Tuning a minibinder against a mycobacterial CBM2 protein

The target is a CBM2 domain-containing protein from Mycobacteriaceae: MPVAHAAAVTATLSVTSTWQTGFIANFTITNLSSTPLSDWALEFDLPIGESIRHTWSSTITQSGTHYVLTPANWNRIIPAGGSATGGLRGVLSGSYTPPLNCVLNRQYPCT

The starting design is a minibinder of 66 residues: SRLSKEEAEQAMAELLAMAKEMMEEDGMSREEVRKIMRELLKEEKDFFDDDILIRFLERIERVLRR

A model of the two together, with the target as the first chain:
Amino acid sequence: MPVAHAAAVTATLSVTSTWQTGFIANFTITNLSSTPLSDWALEFDLPIGESIRHTWSSTITQSGTHYVLTPANWNRIIPAGGSATGGLRGVLSGSYTPPLNCVLNRQYPCT
Amino acid sequence: SRLSKEEAEQAMAELLAMAKEMMEEDGMSREEVRKIMRELLKEEKDFFDDDILIRFLERIERVLRR
């Protein structure tokens, strides 16, 4: 049996700046498959003491400590071989902890 | 991949609103916000055309001066 390649879709959510009261993180979703990726959702948890104040290139919803990023109007469809990027600003009331349980479309753990 | 001009303009508008809120609602100094926005742009530069980045920097400075 041939061993399949790594996931056809990848997602990263990485902190790029931190300061005492906040942080910036960026997401990149890359569609390595041969078909368009539509209506993606990037989910993650933040611990108590961290929350999201702003996003760009996505819309955010929250339930407790769980967050879901969904597409902006312009990046709802990611063509084959393409990517979508954006980010978020979080607020800190303690030490920074990276997002937990990050997954794209409930299928592709973030890398 | 790089954003289209329309996509970049909408993302830019979201980021400018963020910069304003960081100062007005979160009480951050202009210097702090400028530093954070510049660090953010370093991470985003591969996704914006150079002319768009220049306009974004000009717009940020206008927001920060107010």

The site lies mostly on the target's strands, which present the aromatic rings of W19 and W56, the greasy I24, the basic R53 and R89, and polar residues such as N26, H54 and T85. A target loop adds W74. The binder covers this surface with two helices, the first running from W74 past W56 to the arginines, the second crossing from W19 toward T85.

All structures and binding effects here are computed, and none has been measured in a lab. Each mutant is built on and compared with the template, meaning the best design so far, which at first is the starting design.

The first mutant combines S1->K, I36->L, E39->R and L40->F, and is predicted to bind much less tightly than the template. In the template, binder I36 and L40 rest against target I24 and reach W19 and W56 respectively, while binder S1 and E39 hydrogen bond to the target's S83 backbone and S17. The mutant has no reliable docked structure. Reshaping the greasy pair may spoil the fit, but the charge changes could also contribute.

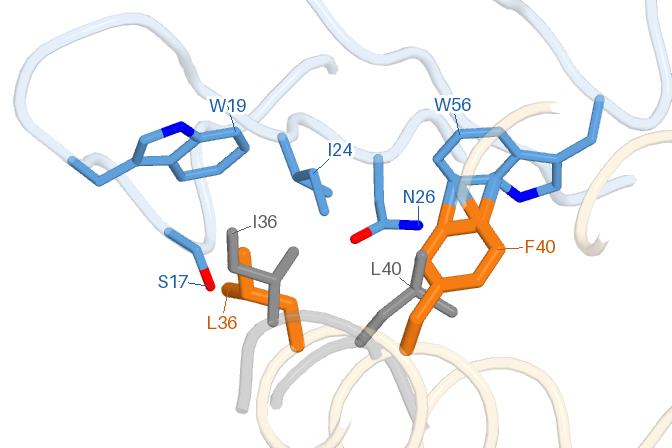
I36->L and L40->F near target W19, I24 and W56, with old side chains in gray, new ones in orange and target residues in blue. In every panel, a dashed line is a polar contact in that particular model; the discussion ignores those that don't recur across predictions.

M18->Y, in the first helix, is modeled next, and it appears to impair binding. The binder's methionine lies among target H54, W56 and R89, and with tyrosine the placement becomes uncertain. A flexible chain can probably bend into this space in a way that a rigid ring cannot.

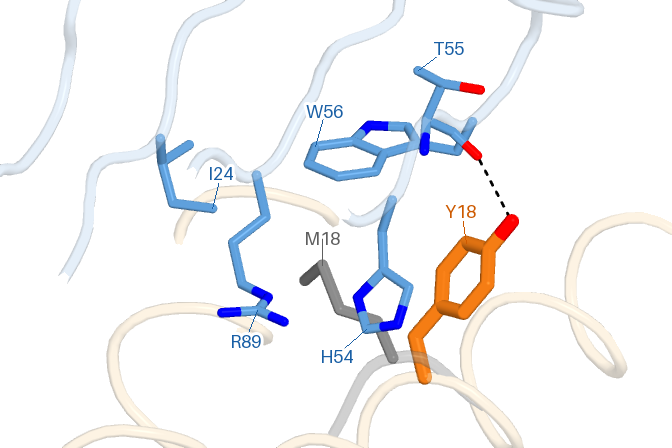
M18->Y with target H54, W56 and R89.

The predicted effect of D26->S is strongly negative. Binder D26, at the end of the first helix, forms salt bridges with target R53 and R89. Serine is small and uncharged, so it cannot replace them, which may be why no convincing complex emerges.

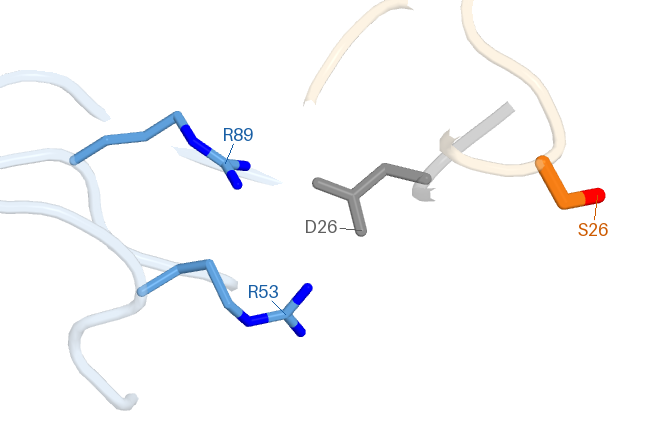
D26->S, laid onto the template's pose, beside target R53 and R89.

The mutant with E7->R and D26->N is expected to bind far more weakly. It gives up the glutamate lying against target W74 and the acid facing the arginines, and finds no dependable position. Asparagine has nearly the shape of aspartate, which suggests that charge matters at binder position 26, though E7->R clouds the comparison.

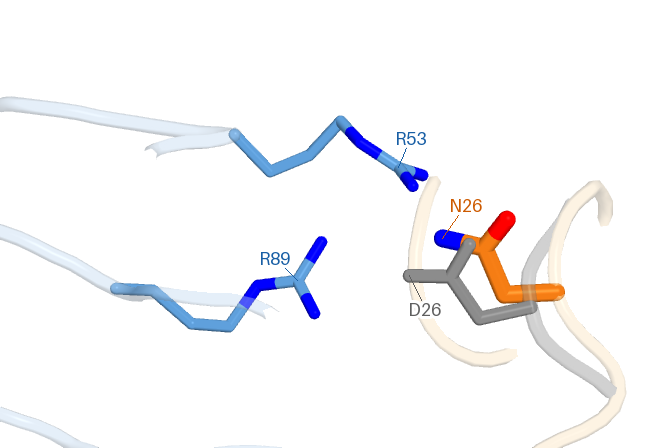
D26->N, overlaid on the template's pose, with target R53 and R89.

Making E14->L, L15->I, A17->R and M18->Y together appears to impair binding severely. Binder residues 14, 15 and 18 all contact target W56 in the template, and A17 grazes H54. The docking is now unresolved. The tyrosine is unfavorable even alone, and the other changes to this helix may compound it.

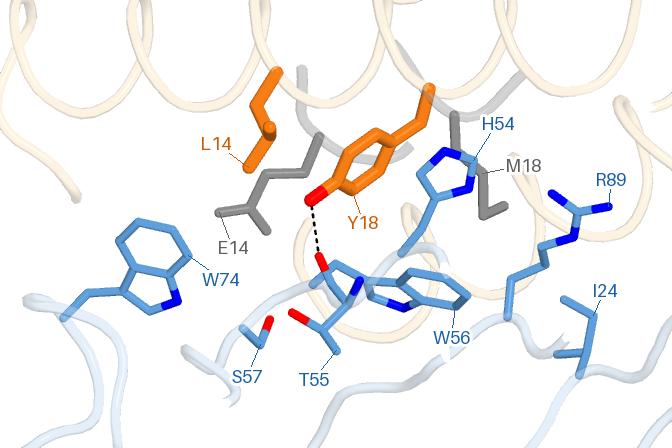
M18->Y and E14->L around target H54, W56, S57 and R89.

The computed effect of L15->K is about neutral. Lysine lies against target W56 as leucine does, presumably using the hydrocarbon part of its chain. Elsewhere, binder E25 gains a salt bridge to target R53, and binder E43 touches target N26 as E44 loses its hydrogen bond there. The template keeps leucine.

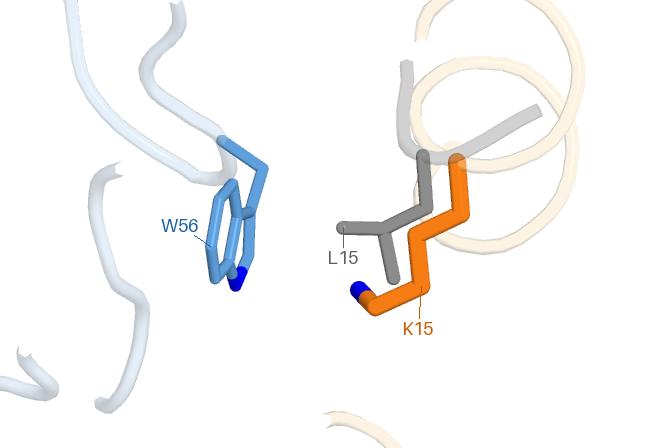
L15->K next to target W56.

The F47->W mutant is predicted to bind less tightly. Phenylalanine, in the second helix, sits on target T85, whereas tryptophan meets W56. Binder E43 and E44 pick up contacts, but E14, M18 and M22 lose their packing on target W56, R89 and W19 respectively. The larger ring seems to win its place at the first helix's expense.

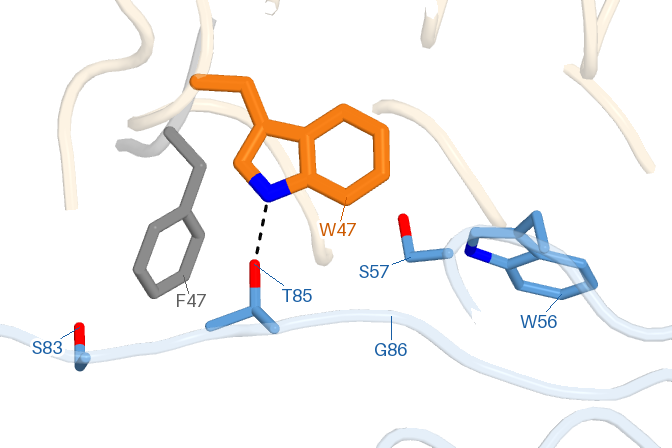
F47->W with target W56 and T85.

Modeling E14->A suggests a large loss of binding. Binder E14 lies along target W56 and hydrogen bonds to the backbone of S57. Alanine is too short for either job, and the binder no longer docks convincingly. The site probably needs a side chain that covers this part of the ring.

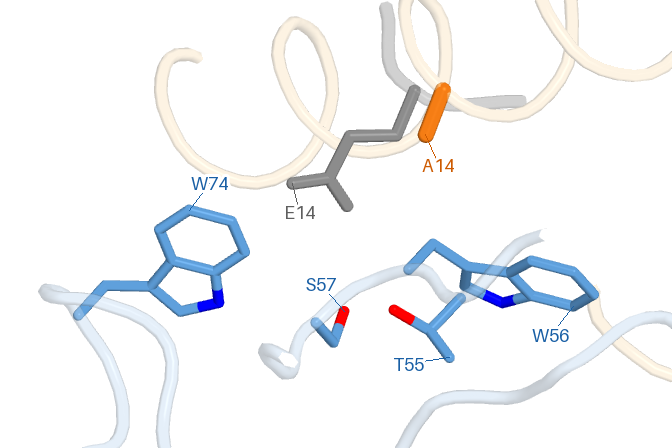
E14->A beside target W56 and S57.

The combined effect of E7->I, M18->F, M22->R and F47->Y is predicted to be very unfavorable. No trustworthy complex results, so any explanation rests on the template. Binder position 18 again receives a ring, and M22, which packs on target W19 and R89, becomes a positive residue that R89 could repel.

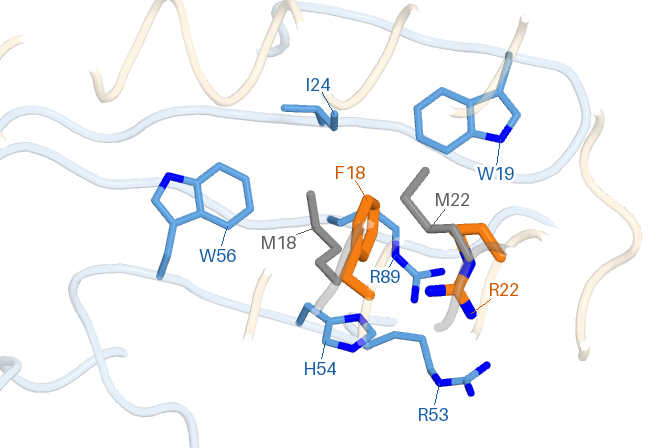
M18->F and M22->R near target W19, H54, W56 and R89.

A mutant carrying M22->Y, M28->Q, L40->V and E43->N is expected to bind much more weakly. It replaces both methionines on target W19, shortens the leucine on I24 and W56, and changes the glutamate on T16. Its placement is unclear. Poorer hydrophobic cover is a plausible cause, but no single mutation can be blamed.

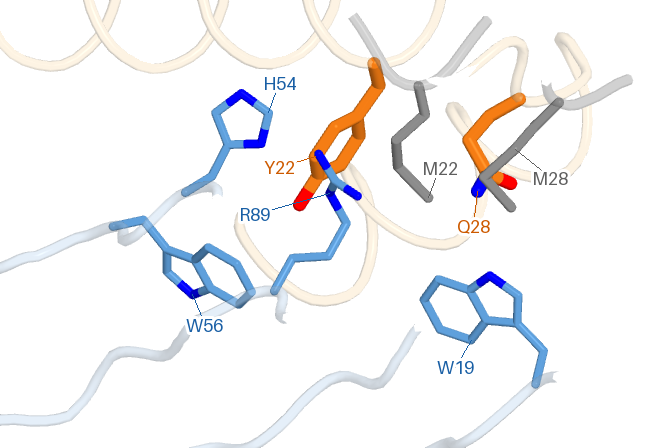
M22->Y and M28->Q around target W19 and R89.

Together, E14->I, E39->Q, L40->F and E44->R appear to weaken binding greatly. The replaced glutamates hydrogen bond to the target's S57 backbone, S17 and N26 respectively, and the phenylalanine adds bulk where leucine meets I24 and W56. With no settled structure, lost polar contacts and crowding cannot be told apart.

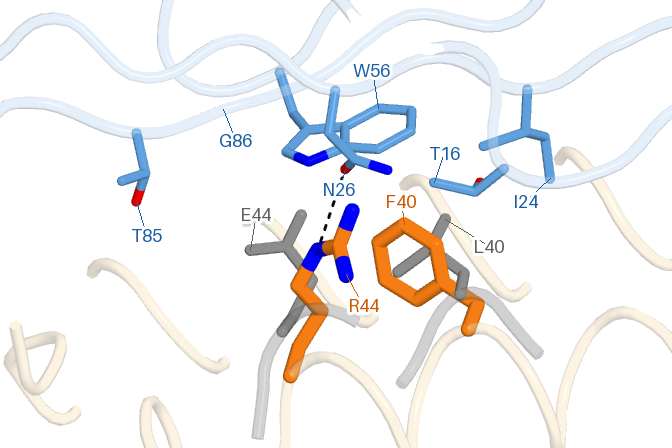
E44->R and L40->F with target I24, N26 and W56.

I36->W has a strongly negative computed effect. Binder I36 nestles against target W19 and I24, and the tryptophan version cannot be placed with any certainty. Both residues are hydrophobic, so size or shape is the likely problem.

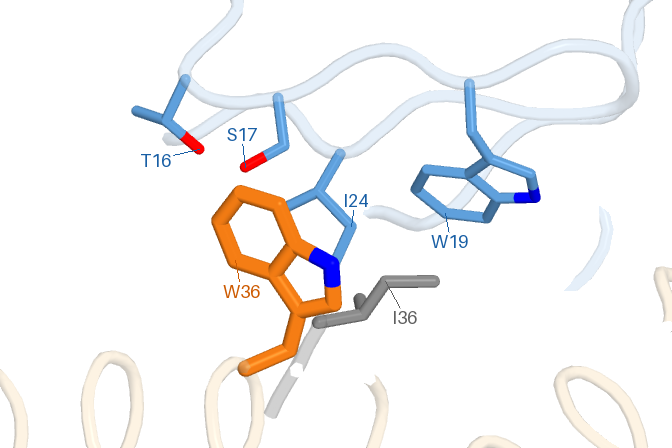
I36->W facing target W19 and I24.

The mutant with E21->D and E43->H is predicted to bind more tightly. Binder D21 keeps the glutamate's hydrogen bond and packing with target H54, and H43 touches target T16 as E43 does. Binder E39 actually loses its hydrogen bond to target S17. The contacts do not explain the gain, and both mutations go into the template.

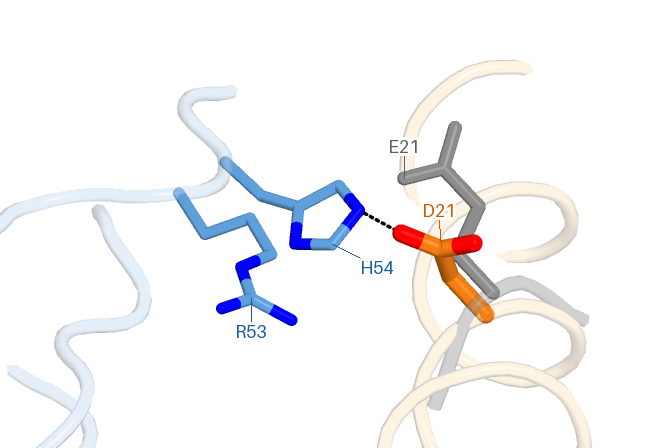
E21->D beside target R53 and H54.

On this new template, D26->L appears to impair binding badly. Leucine offers target R53 and R89 only hydrocarbon in place of salt bridges, and no clear binding position is found. Small, polar and greasy replacements have now all fared poorly, and the missing negative charge is what they share.

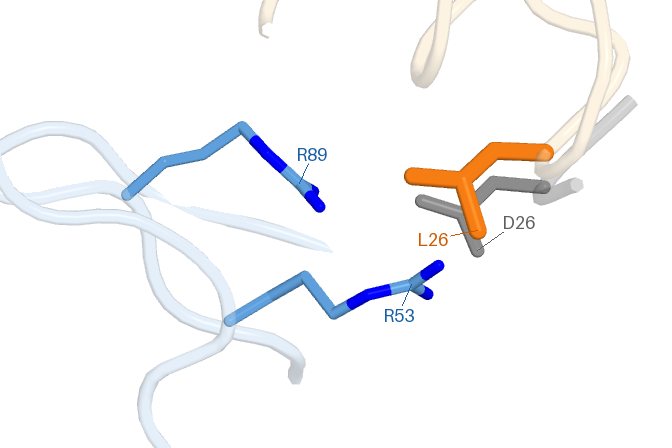
D26->L with target R53 and R89.

The predicted effect of E25->Y with L40->H is a large loss. Binder E25 has no lasting contact in the template, and tyrosine only brushes target R53. H40 keeps the leucine's contacts with target I24 and W56, and binder D21 even gains salt bridges to both arginines. The contacts alone do not account for the loss, though burying a polar ring on a greasy patch may be costly.

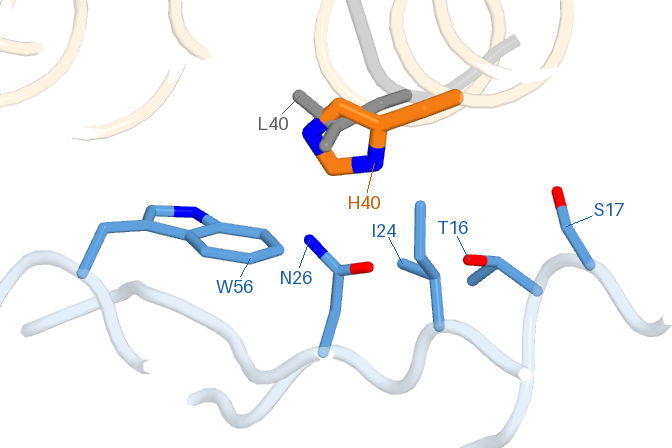
L40->H against target I24 and W56.

The mutant with E14->Q, D21->A, E25->D and M28->H is expected to bind less tightly. Binder Q14 preserves the contacts with target W56 and S57, H28 still lies on W19, and D25 stays clear of the target. The evident casualty is binder position 21, where alanine loses the hydrogen bond and most of the packing with target H54. That is a likely contributor, though it is not tested alone.

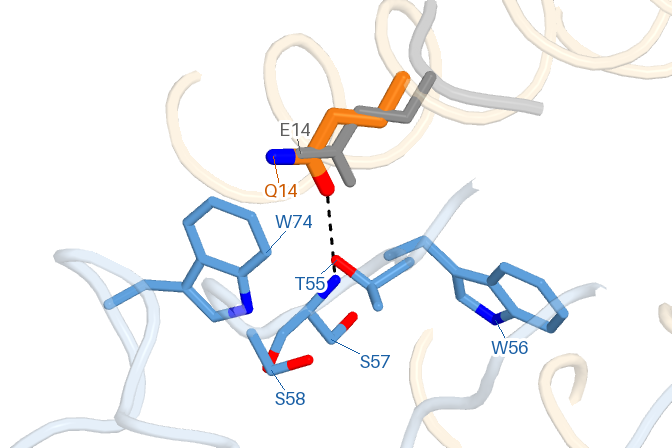
E14->Q near target W56 and S57.

A11->L, in the first helix, appears to enhance binding in the model. Alanine hardly reaches target S57 and W74, while leucine packs on both W56 and W74, apparently filling a gap between the rings. Binder D21 and E25 form salt bridges with target R53 as D26 lets go of it, and E25 also pairs with R89. Binder E14 loses its backbone hydrogen bond and H43 leaves target T16. L11 joins the template.

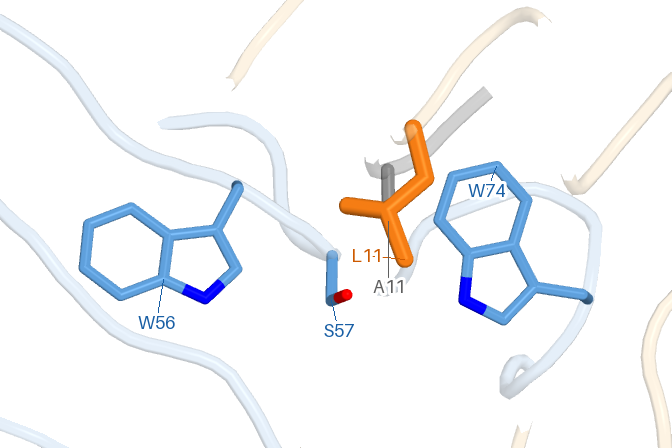
A11->L with target W56, S57 and W74.

The computed effect of S1->Q, M18->V, L40->I and F47->H is positive. Binder V18 holds on to target H54, W56 and R89 but gives up I24, which binder I40 now contacts along with W56. H47 hydrogen bonds to target T85, which the phenylalanine by now only skims, and position 1 makes no lasting contact either way.

Elsewhere, binder E14 regains its bond to the target's S57 backbone. Binder D21 trades its hydrogen bond to target H54 for a salt bridge with R89, which M22 and E25 release. The compact branched residues may fit well together, but the credit belongs to the whole set, and all of it is carried forward.

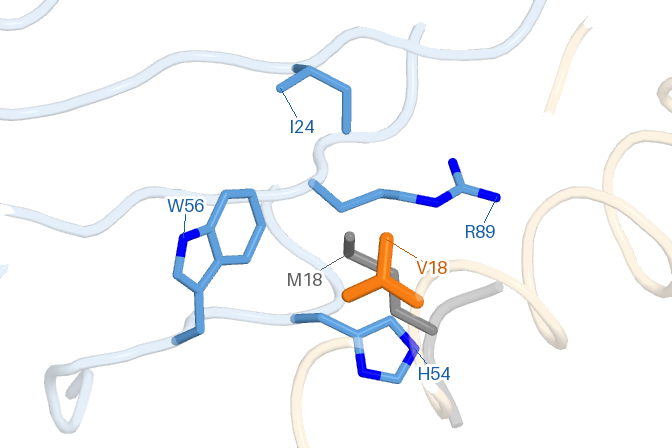
M18->V among target I24, H54, W56 and R89.

The mutant with L3->Q, E14->D, M28->L and E44->F is predicted to bind about as tightly as the template. Binder D14 stays on target W56 without the S57 hydrogen bond, and L28 stays on W19. F44 packs on target W56 and T85 but cannot make the glutamate's hydrogen bonds to them or to the G86 backbone. Binder Q3 and L11 lose target W74, while E6 picks it up and bonds to N73. The changes seem to cancel, and the template stands.

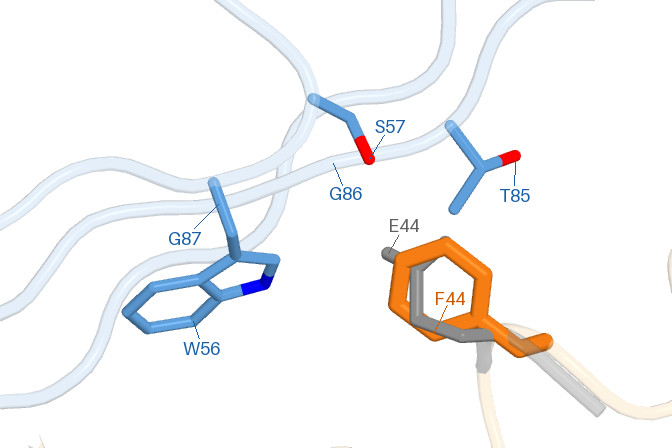
E44->F beside target W56, T85 and G86.

The best design overall carries S1->Q, A11->L, M18->V, E21->D, L40->I, E43->H and F47->H. It has a confidently modeled interface and is predicted to bind far better than the starting design.

Its sequence is: QRLSKEEAEQLMAELLAVAKDMMEEDGMSREEVRKIMREILKHEKDHFDDDILIRFLERIERVLRR

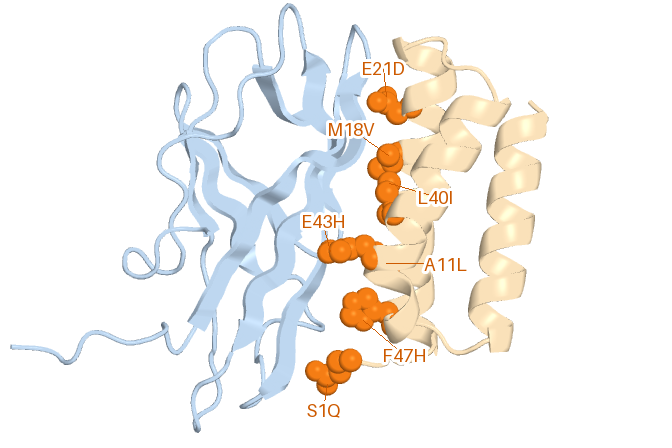
The final complex, with the target in pale blue, the binder in pale orange and side chains that differ from the start as orange spheres.

The predictions favor covering the target's tryptophans with modestly sized aliphatic side chains. Binder L11 spans target W56 and W74, binder V18 and I40 flank W56, and binder M22, M28 and I36 cover W19, with I36 and I40 also meeting I24. Rings are best avoided at binder positions 18 and 36, and probably at 40, where they appear only alongside other mutations. Position 15 accepts leucine or lysine. Position 14 seems to need more than alanine against target W56, with glutamate the best-supported choice, although its hydrogen bond looks dispensable.

Around that core, the models favor acids facing target R53 and R89, above all binder D26, supported by D21. Near target T28 and T85 they favor hydrogen bonding from binder H43, E44 and H47, though none of these is tested alone, and they disfavor tryptophan at position 47. The best predicted binder fills the gaps beside the target's rings without crowding them and keeps its negative charge next to the arginines.